# A minibinder interface on a Verrucomicrobiota response regulator

A phenylalanine on one of the target's helices sits at the center of this site, touched by all three helices of a 74-residue minibinder. The target is a two-component system response regulator from a Verrucomicrobiota bacterium.

Target sequence: MAPKILVADDQLHMLRFMQHELEREGYQLLQARNGHEVVEMGLRERPDLMTLDILMPGMDGLAALRRLKREQNTRSIPVIVLTSSPHEVMRQEAEFSGANLILTKPFSPTLLRKEVRRLVSKGRPDGTQPVHCS

Starting binder: PVSEEFKRIFEEAKRAFLAGDYDRVKELARRLLRIEGFSDEDITDDFLSDLMFVLYFSKSAEQLRNYLRRKKAQ

Computed backbone of the complex, before any changes:
């Protein structure tokens, strides 16, 4: 089964672009457009990773993040917060609420794909460092 | 100042992005990079993906052109 990624944003252009960039990695994509959908789909679908915009109008993403991190079945799901705000207080609140990574828009889609891959794999399988070949 | 050709391609690329036609956006982005003197070796698929996102957040063709000139100088 391909890993399942939930992408949450209230702007359709962002959801469409994110889906485009992540589908090229072979993931199954789910889309949520508000905090209620994030919580409902997070609990029902148990995605392998979520990306979450917390500062968009009409979406209470931080509350959704906190709710999912309190639930036993979803607290281990890695969350990448995507935000338009450079404000340090908002970054700190996302980290305190359990975000695994915070990216400020505009971020590099190339970097996003790398970080999604890393977090979905749950780190290194046996803790061994990669071996360099010279 | 930004050339008329650059501005026209930028505006078309913005419309293509809003329509979700990302293949078209990448094609147009390639043309913008060539206008600014990037070689084919510099135009990777990853760079095009990153550029599409920068293009979406650019408020004007001049803003995008200035971004590209800074990247080329690096």
């Amino acid at each position: 089964m391909a890993p399942k990624i939930l992408v949450a944003d209230d702007q359709l252009h962002m959801l469409r672009f994110m889906q485009h960039e992540l589908e090229r990695e072979g993931y199954q994509l789910l889309q949520a457009r508000n905090g209620h959908e994030v919580v409902e789909m997070g609990l029902r679908e148990r995605p392998d990773l979520m990306t979450l915009d917390i500062l968009m109008p009409g979406m209470d993403g931080l509350a959704a993040l906190r709710r999912l991190k309190r639930e036993q079945n979803t607290r281990s799901i890695p969350v990448i917060v995507l935000t338009s705000s450079p404000h340090e207080v908002m970054r700190q609140e996302a980290e305190f609420s359990g975000a695994n990574l915070i990216l400020t828009k505009p971020f590099s889609p190339t970097l996003l794909r790398k970080e999604v891959r890393r977090l979905v794999s749950k780190g290194r399988p046996d803790g061994t460092q990669p071996v360099h070949c010279s | 100042p930004v050339s008329e050709e650059f501005k026209r391609i930028f505006e078309e690329a913005k419309r293509a992005f809003l329509a979700g036609d990302y293949d078209r956006v990448k094609e147009l982005a390639r043309r913008l990079l060539r206008i600014e003197g990037f070689s084919d070796e510099d135009i990777t698929d990853d760079f095009l993906s990153d550029l599409m996102f920068v293009l979406y957040f650019s408020k004007s063709a001049e803003q995008l052109r200035n971004y590209l000139r800074r990247k080329k100088a690096q």

That phenylalanine is target F17. Nearby lie target H13 and M14, the charged E21 and R24, and a K105–S108 loop leading into a helix that carries P109, T110 and R113.

All structures and binding effects here are computed estimates that await experimental testing. Each variant is built on the parent sequence, meaning the best design so far. Mutated positions always belong to the binder, and the residues they contact belong to the target.

## The binding face of helix 3

The first variant is E11→R/F53→V/Y56→F. E11, on helix 1, has no stable contact. On helix 3, F53 lies against target M14, F17, P106, F107 and P109, and Y56 against H13. In this variant, predicted recognition of the target is improved, and it becomes the parent sequence. V53 gives up M14, while F56 reaches Q11, H13 and M14. The smaller valine may let the neighboring ring settle in, though no mutation is tested alone.

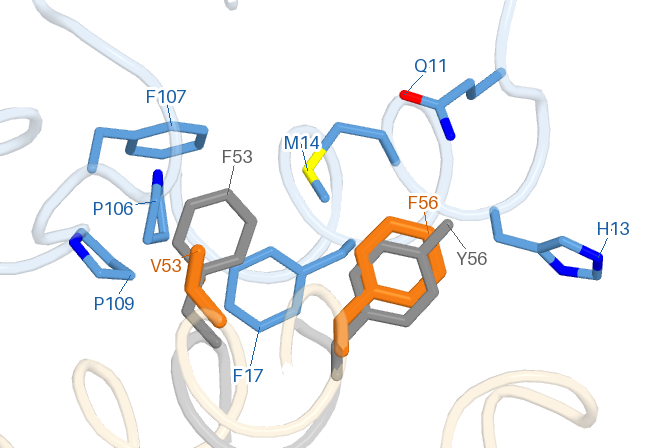
F53→V/Y56→F near target H13, M14, F17 and P106, with old side chains gray, new ones orange and target residues blue. Only one of the repeated predictions is pictured each time, with dashes for its possible hydrogen bonds; the description keeps to bonds found in a majority of the models.

D50→S/M52→Y/F57→Y changes an aspartate hydrogen-bonded to target S108 and T110, a methionine on target F17, and a ring against M14, K105 and P106. This form is predicted to perform far worse than the parent sequence. Y52 still meets target F17 and Y57 hydrogen-bonds to K105, but S50 merely rests against S108. Losing the aspartate's hydrogen bonds is a likely cost.

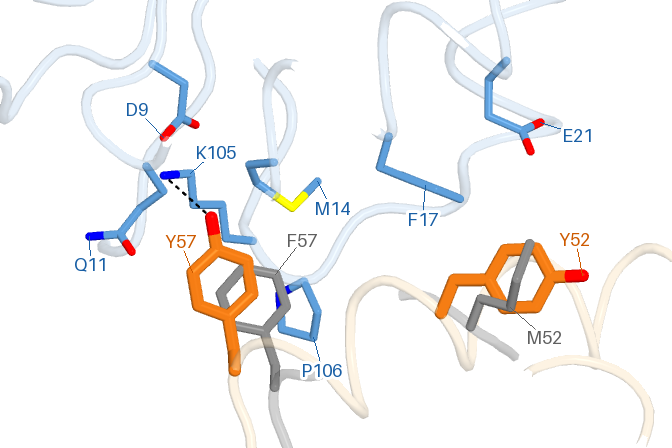
F57→Y/M52→Y beside target M14, F17, K105 and P106.

In D46→T/F56→Y/F57→Y, the old aspartate touches target T110 and pairs with R113, while the two rings span Q11, H13, M14, K105 and P106. The modelled grip is about as tight as before, and the parent sequence stays. T46 only grazes T110, both tyrosines preserve the packing, and Y56 adds a hydrogen bond to Q11. The R113 salt bridge seems dispensable, unless gains elsewhere offset it.

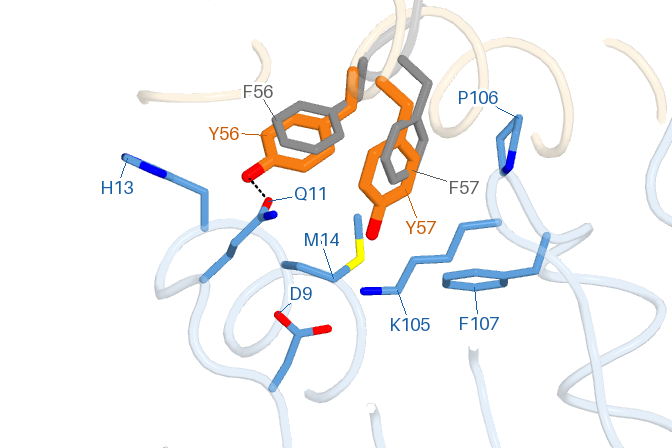
F57→Y/F56→Y beside target Q11, H13, M14, K105 and P106.

F17→G/S49→N/V53→R alters a helix 1 ring lying on target F17, a serine hydrogen-bonded to E21 and R24, and the valine among target F17, P106, F107 and P109. With these mutations, the target is expected to find the binder a far looser partner. No reliable complex emerges. Removing a ring and pushing a charge into a nonpolar patch could each be responsible.

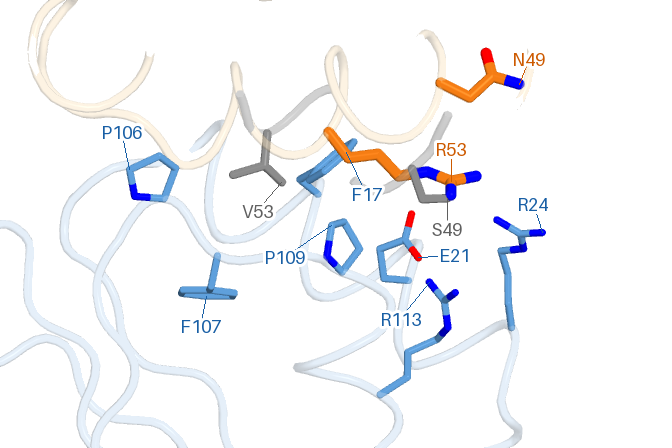
V53→R/S49→N among target F17, E21, R24 and P109.

S39→E/S49→D/F57→Q involves a loop serine with no lasting contact, the serine bonded to target E21 and R24, and the ring on M14, K105 and P106. Computed recognition is far poorer than in the parent sequence, and the binder's placement is uncertain. D49 may repel target E21, and glutamine offers less nonpolar surface than phenylalanine.

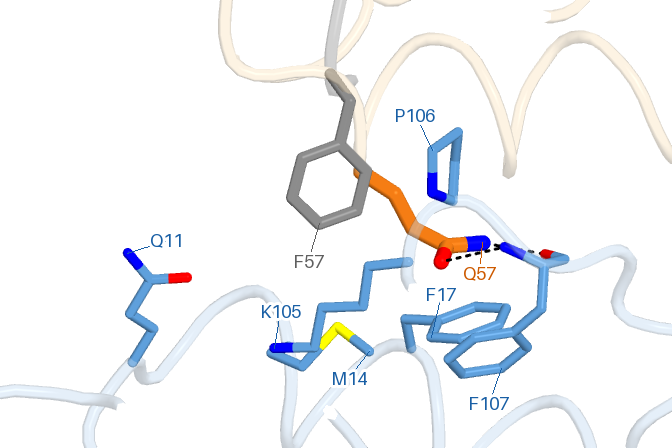
F57→Q near target M14, K105 and P106.

## Around the target's S108–T110 segment

D50→L/F56→M/F57→M replaces the aspartate bonded to target S108 and T110 and the rings on either side of M14. This form performs far worse than the parent sequence in the prediction. The methionines retain part of the packing, but L50 touches only P106, and binder S49 loses its bonds to E21 and R24. Leucine cannot accept hydrogen bonds, which probably matters here.

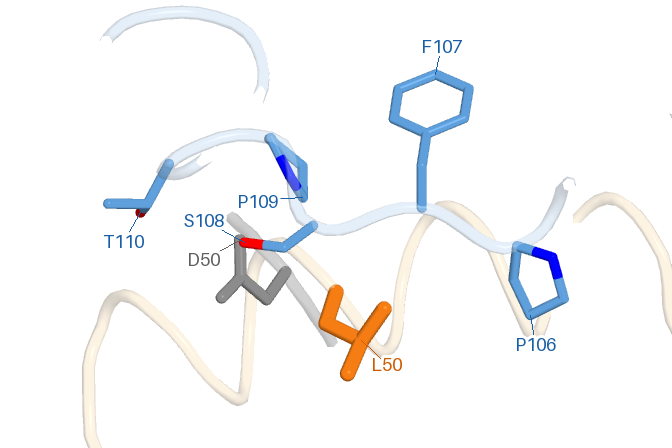
D50→L beside target P106, S108, P109 and T110.

In L18→P/D50→E/F56→L, the old leucine on helix 1 touches target H13 and makes backbone hydrogen bonds with H13 and R16. D50 holds S108 and T110, and F56 covers Q11, H13 and M14. The predicted grip is far looser than before, with no dependable binding geometry. Proline may distort helix 1, and glutamate may be too long for the aspartate's niche.

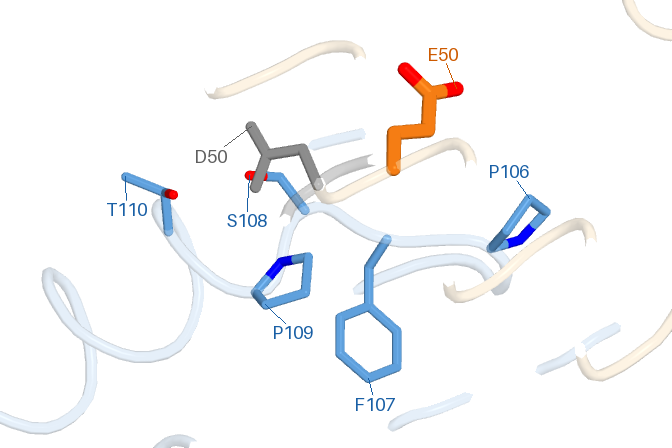
D50→E beside target S108, P109 and T110.

L18→N/D50→T/M52→K changes residues facing target H13, S108–T110 and F17, respectively. If these are built in, the target is predicted to find a much looser partner. N18 keeps the leucine's contacts and K52 adds a salt bridge to E21, but T50 only leans on S108. The new ion pair apparently cannot make up for the hydrogen bonds lost at position 50.

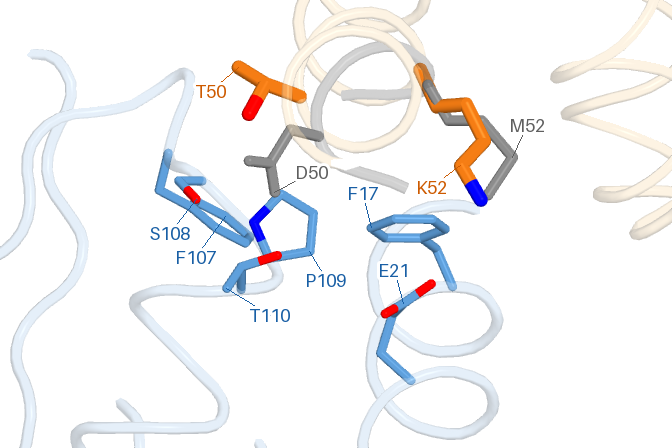
D50→T/M52→K with target F17, E21, S108 and T110.

## Helix 3 over the target's prolines

S49→T/M52→Q/F57→Y replaces the serine bonded to target E21 and R24, the methionine on target F17, and the ring on M14, K105 and P106. Predicted recognition is improved, and this variant becomes the parent sequence. T49 trades the serine's hydrogen bonds for packing against P109 and T110, and binder D50 gains packing on T110. Q52 and Y57 keep their predecessors' partners. A closer fit around T110 may explain the gain, although the mutations cannot be credited separately.

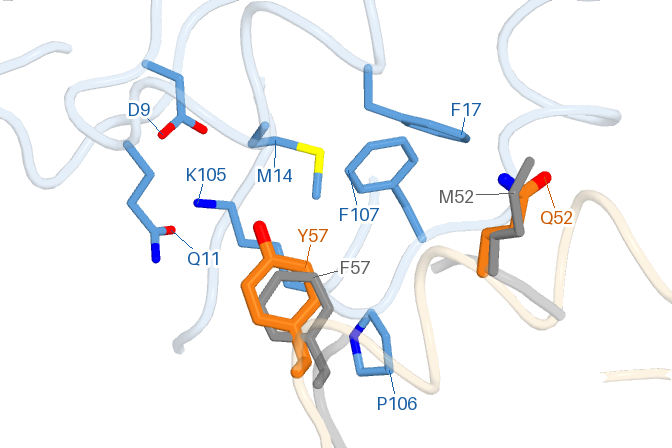
F57→Y/M52→Q with target M14, F17, K105 and P106.

V25→A/V53→A/F56→Y alters a helix 2 valine with no stable target contact, the valine among target F17, P106, F107 and P109, and the ring on Q11, H13 and M14. This form is computed to perform far worse than the parent sequence and cannot be placed reliably. Since Y56 is tolerated in an earlier variant, suspicion falls on the alanines, which may leave gaps in the fold and the interface.

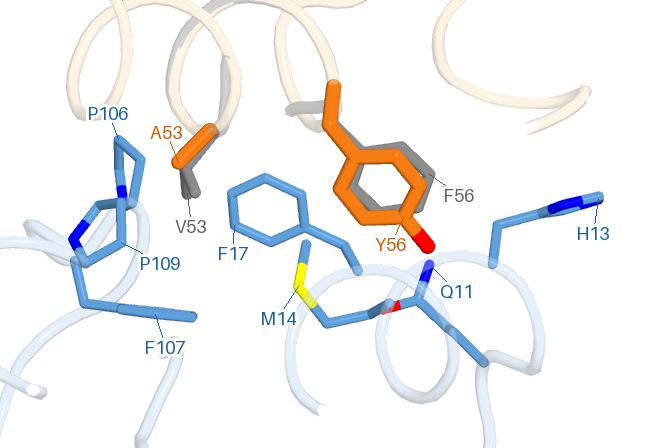
V53→A/F56→Y overlaid on the parent pose, near target H13, M14, F17 and P109.

In L18→V/D50→Y/Y57→H, the outgoing residues meet target H13 and R16, S108–T110, and M14, K105 and P106, respectively. The modelled grip is much looser than before. V18 stays on H13, Y50 lies along P106–P109 and bonds to the P106 backbone, and H57 only brushes its neighbors. The lost bonds to S108 and T110 and thinner packing at position 57 probably both contribute.

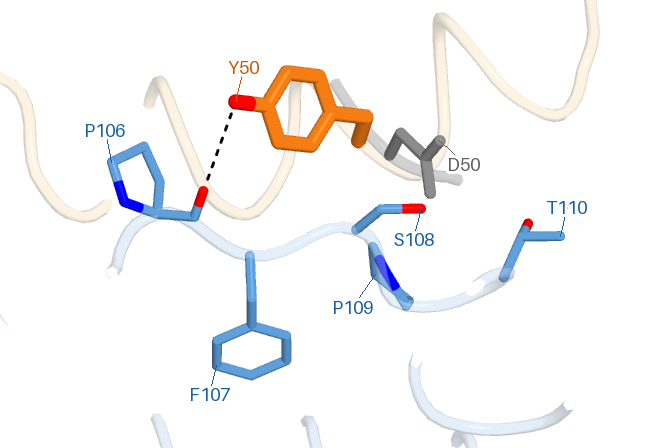
D50→Y along target P106 to T110.

T49→S/V53→N/Y57→F restores two starting residues, at positions facing target P109 and T110 and target M14, K105 and P106, and changes the valine between target F17 and the prolines. The target is expected to find this a far looser partner. S49 bonds to E21 and R113, F57 keeps the ring contacts, and N53 bonds to the F107 backbone. As S49 and F57 both occur in an earlier parent, burying a polar amide at 53 is plausibly much of the cost.

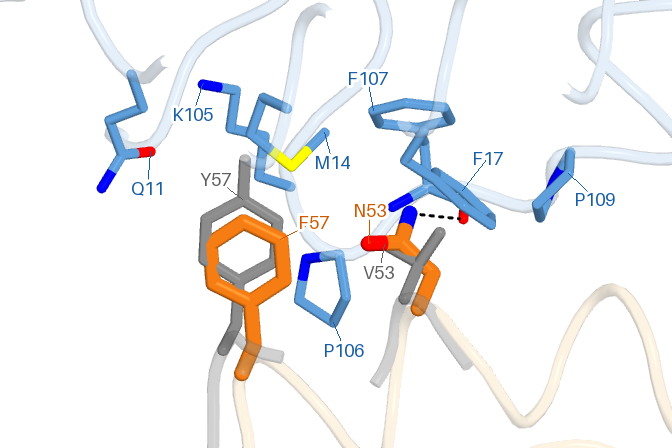
V53→N/Y57→F among target M14, F17, P106, F107 and P109.

## Contacts from helices 1 and 2 alongside helix 3

F17→P/D50→Y/Y57→H replaces the ring on target H13 and F17, the aspartate at S108–T110, and the tyrosine on M14, K105 and P106. Predicted recognition is far poorer than in the parent sequence, and no trustworthy arrangement results. Proline removes an aromatic contact and may kink helix 1, on top of two mutations already seen in an unfavorable variant.

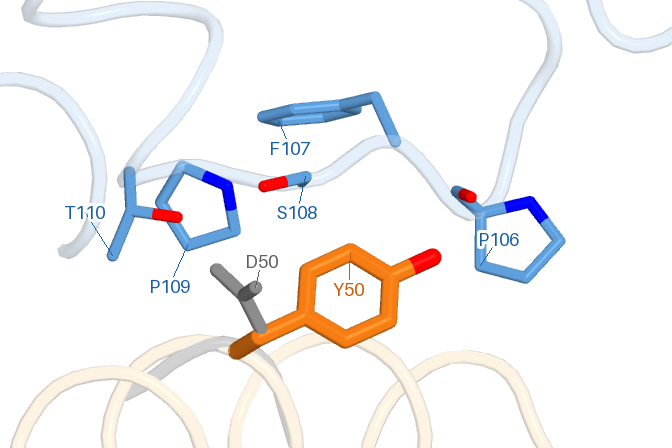
D50→Y overlaid on the parent pose, beside target P106 to T110.

In Y22→E/D50→E/F56→Q, the old helix 2 tyrosine lies against target R16, F17 and H20 and bonds to the F17 backbone. D50 holds S108 and T110, and F56 covers Q11, H13 and M14. This form is predicted to fare far worse than the parent sequence. Its contacts are unresolved, but exchanging two rings for polar chains likely strips away packing.

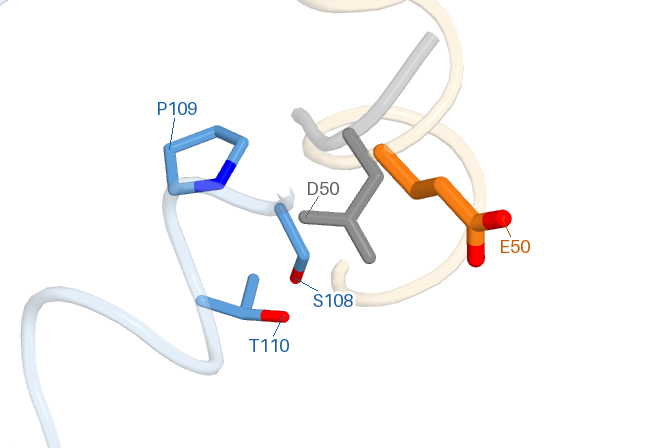
D50→E overlaid on the parent pose, beside target S108, P109 and T110.

F17→L/L18→K/Y57→N changes the helix 1 pair at target H13, R16 and F17 and the ring on M14, K105 and P106. The computed grip is far looser than before, with no well-defined complex. Two aromatic surfaces are gone and K18 may repel target R16, suggesting that keeping binder D50 is not enough.

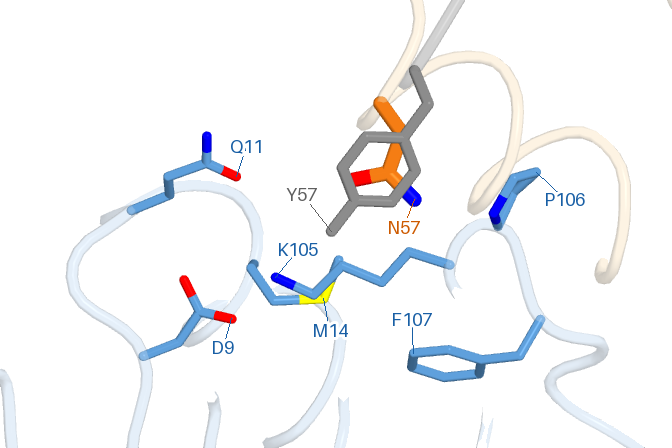
Y57→N near target M14, K105 and P106.

L18→I/D50→P/Y57→D alters the leucine on target H13, the aspartate bonded to S108 and T110, and the ring on M14, K105 and P106. The target is predicted to find this binder a much looser partner, and its position is unsettled. Proline cannot reproduce the carboxylate's bonds and may disrupt helix 3, while aspartate seems a poor match for target M14 and P106.

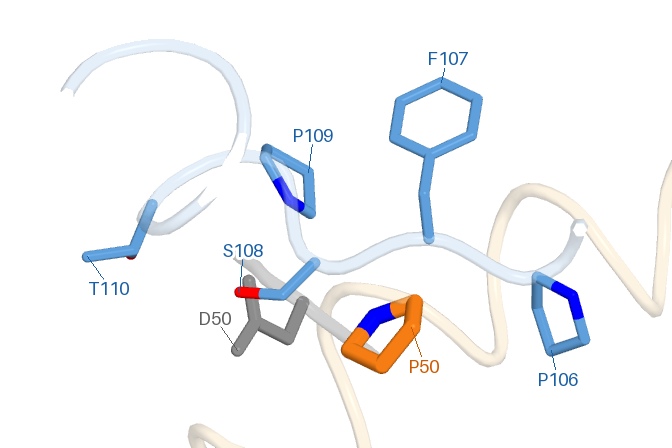
D50→P beside target S108, P109 and T110.

In Y22→V/D46→N/Q52→V, the old tyrosine spans target R16, F17 and H20, D46 touches T110, and Q52 touches target F17. Modelled recognition is far poorer than in the parent sequence. N46 gains hydrogen bonds with T110 and R113, and V52 stays on target F17. V22, however, loses R16 and the backbone bond, so the missing tyrosine is the likeliest cause.

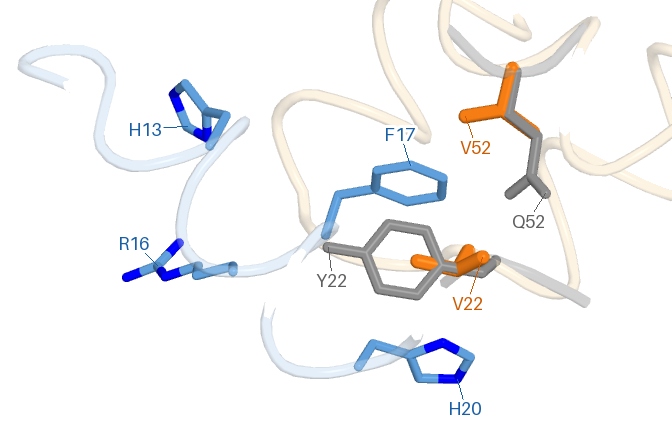
Y22→V/Q52→V with target H13, R16, F17 and H20.

L18→I/Y22→M/D50→N changes the residues meeting target H13 and R16, target R16, F17 and H20, and S108–T110. This form is expected to perform far worse than the parent sequence. I18 loses the bond to R16 and M22 touches only target F17, whereas N50 keeps all the aspartate's contacts. The cost may lie at positions 18 and 22, or in the missing negative charge, which generally suits the start of a helix such as the target's at P109.

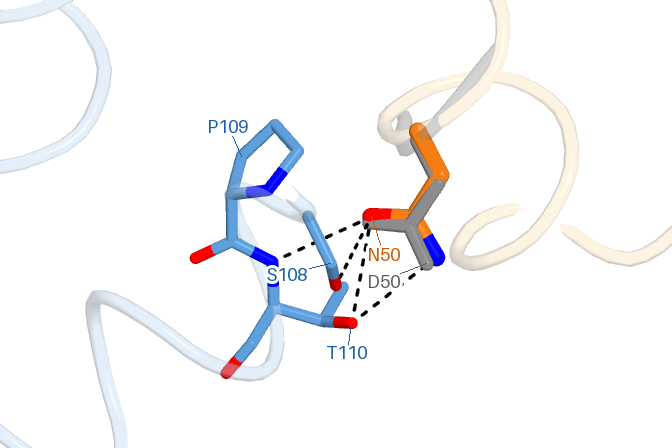
D50→N beside target S108, P109 and T110.

G20→T/K26→R/Y57→R replaces a loop glycine that grazes target R16, a helix 2 lysine near the similarly charged R24, and the ring on M14, K105 and P106. The predicted grip is far looser than before. T20 meets R16, R26 has no stable contact, and R57 trades the ring's packing for a positive charge near K105. Binder L18 also loses its backbone bonds. Repulsion and a disturbed loop are both plausible causes.

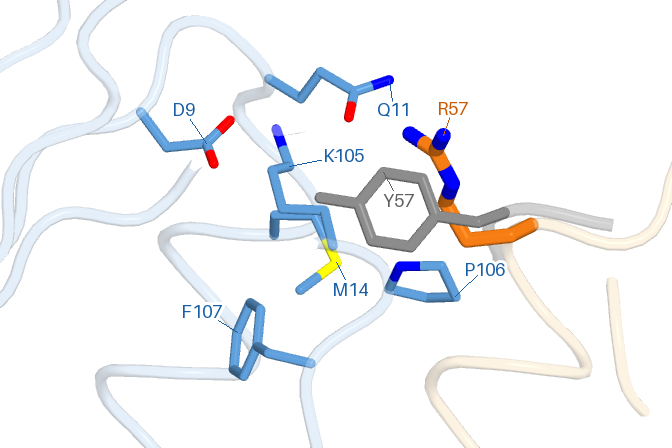
Y57→R near target D9, M14, K105 and P106.

## The interface as a whole

The best design carries E11→R/S49→T/M52→Q/F53→V/Y56→F/F57→Y. It is predicted to bind far better than the starting binder, with a confidently modelled interface.

Final binder: PVSEEFKRIFREAKRAFLAGDYDRVKELARRLLRIEGFSDEDITDDFLTDLQVVLFYSKSAEQLRNYLRRKKAQ

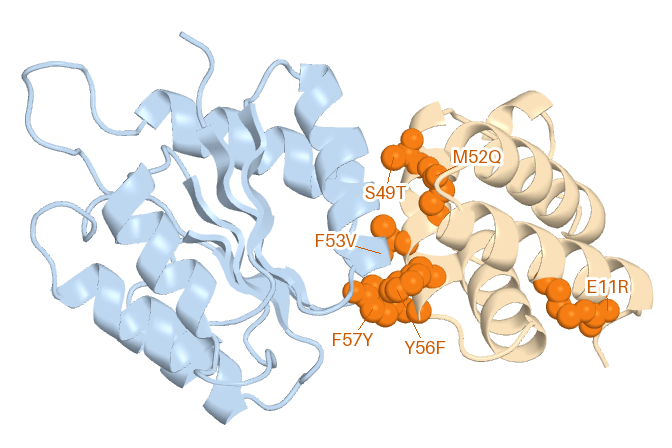
The final complex, with the target pale blue, the binder pale orange and side chains that differ from the start as orange spheres.

Because the mutations come in groups, preferences at single positions are inferences. The predictions favor a binder that surrounds target F17 and its helix with aromatic rings at binder positions 17 and 22, supported by L18 and its backbone bonds. On helix 3 they favor aspartate at 50 to hydrogen-bond with target S108 and T110, threonine beside it at 49, and a compact nonpolar valine at 53. Phenylalanine or tyrosine suits both 56 and 57, covering target H13, M14, K105 and P106. Position 46 appears more forgiving.

The predictions disfavor every tested combination that replaces binder D50, removes the ring at 17, 22, 56 or 57, or makes 53 tiny, polar or charged. They also argue against prolines in the contact helices and positive charge near target K105, and suggest that extra polar contacts at the rim will not compensate for losses at the center.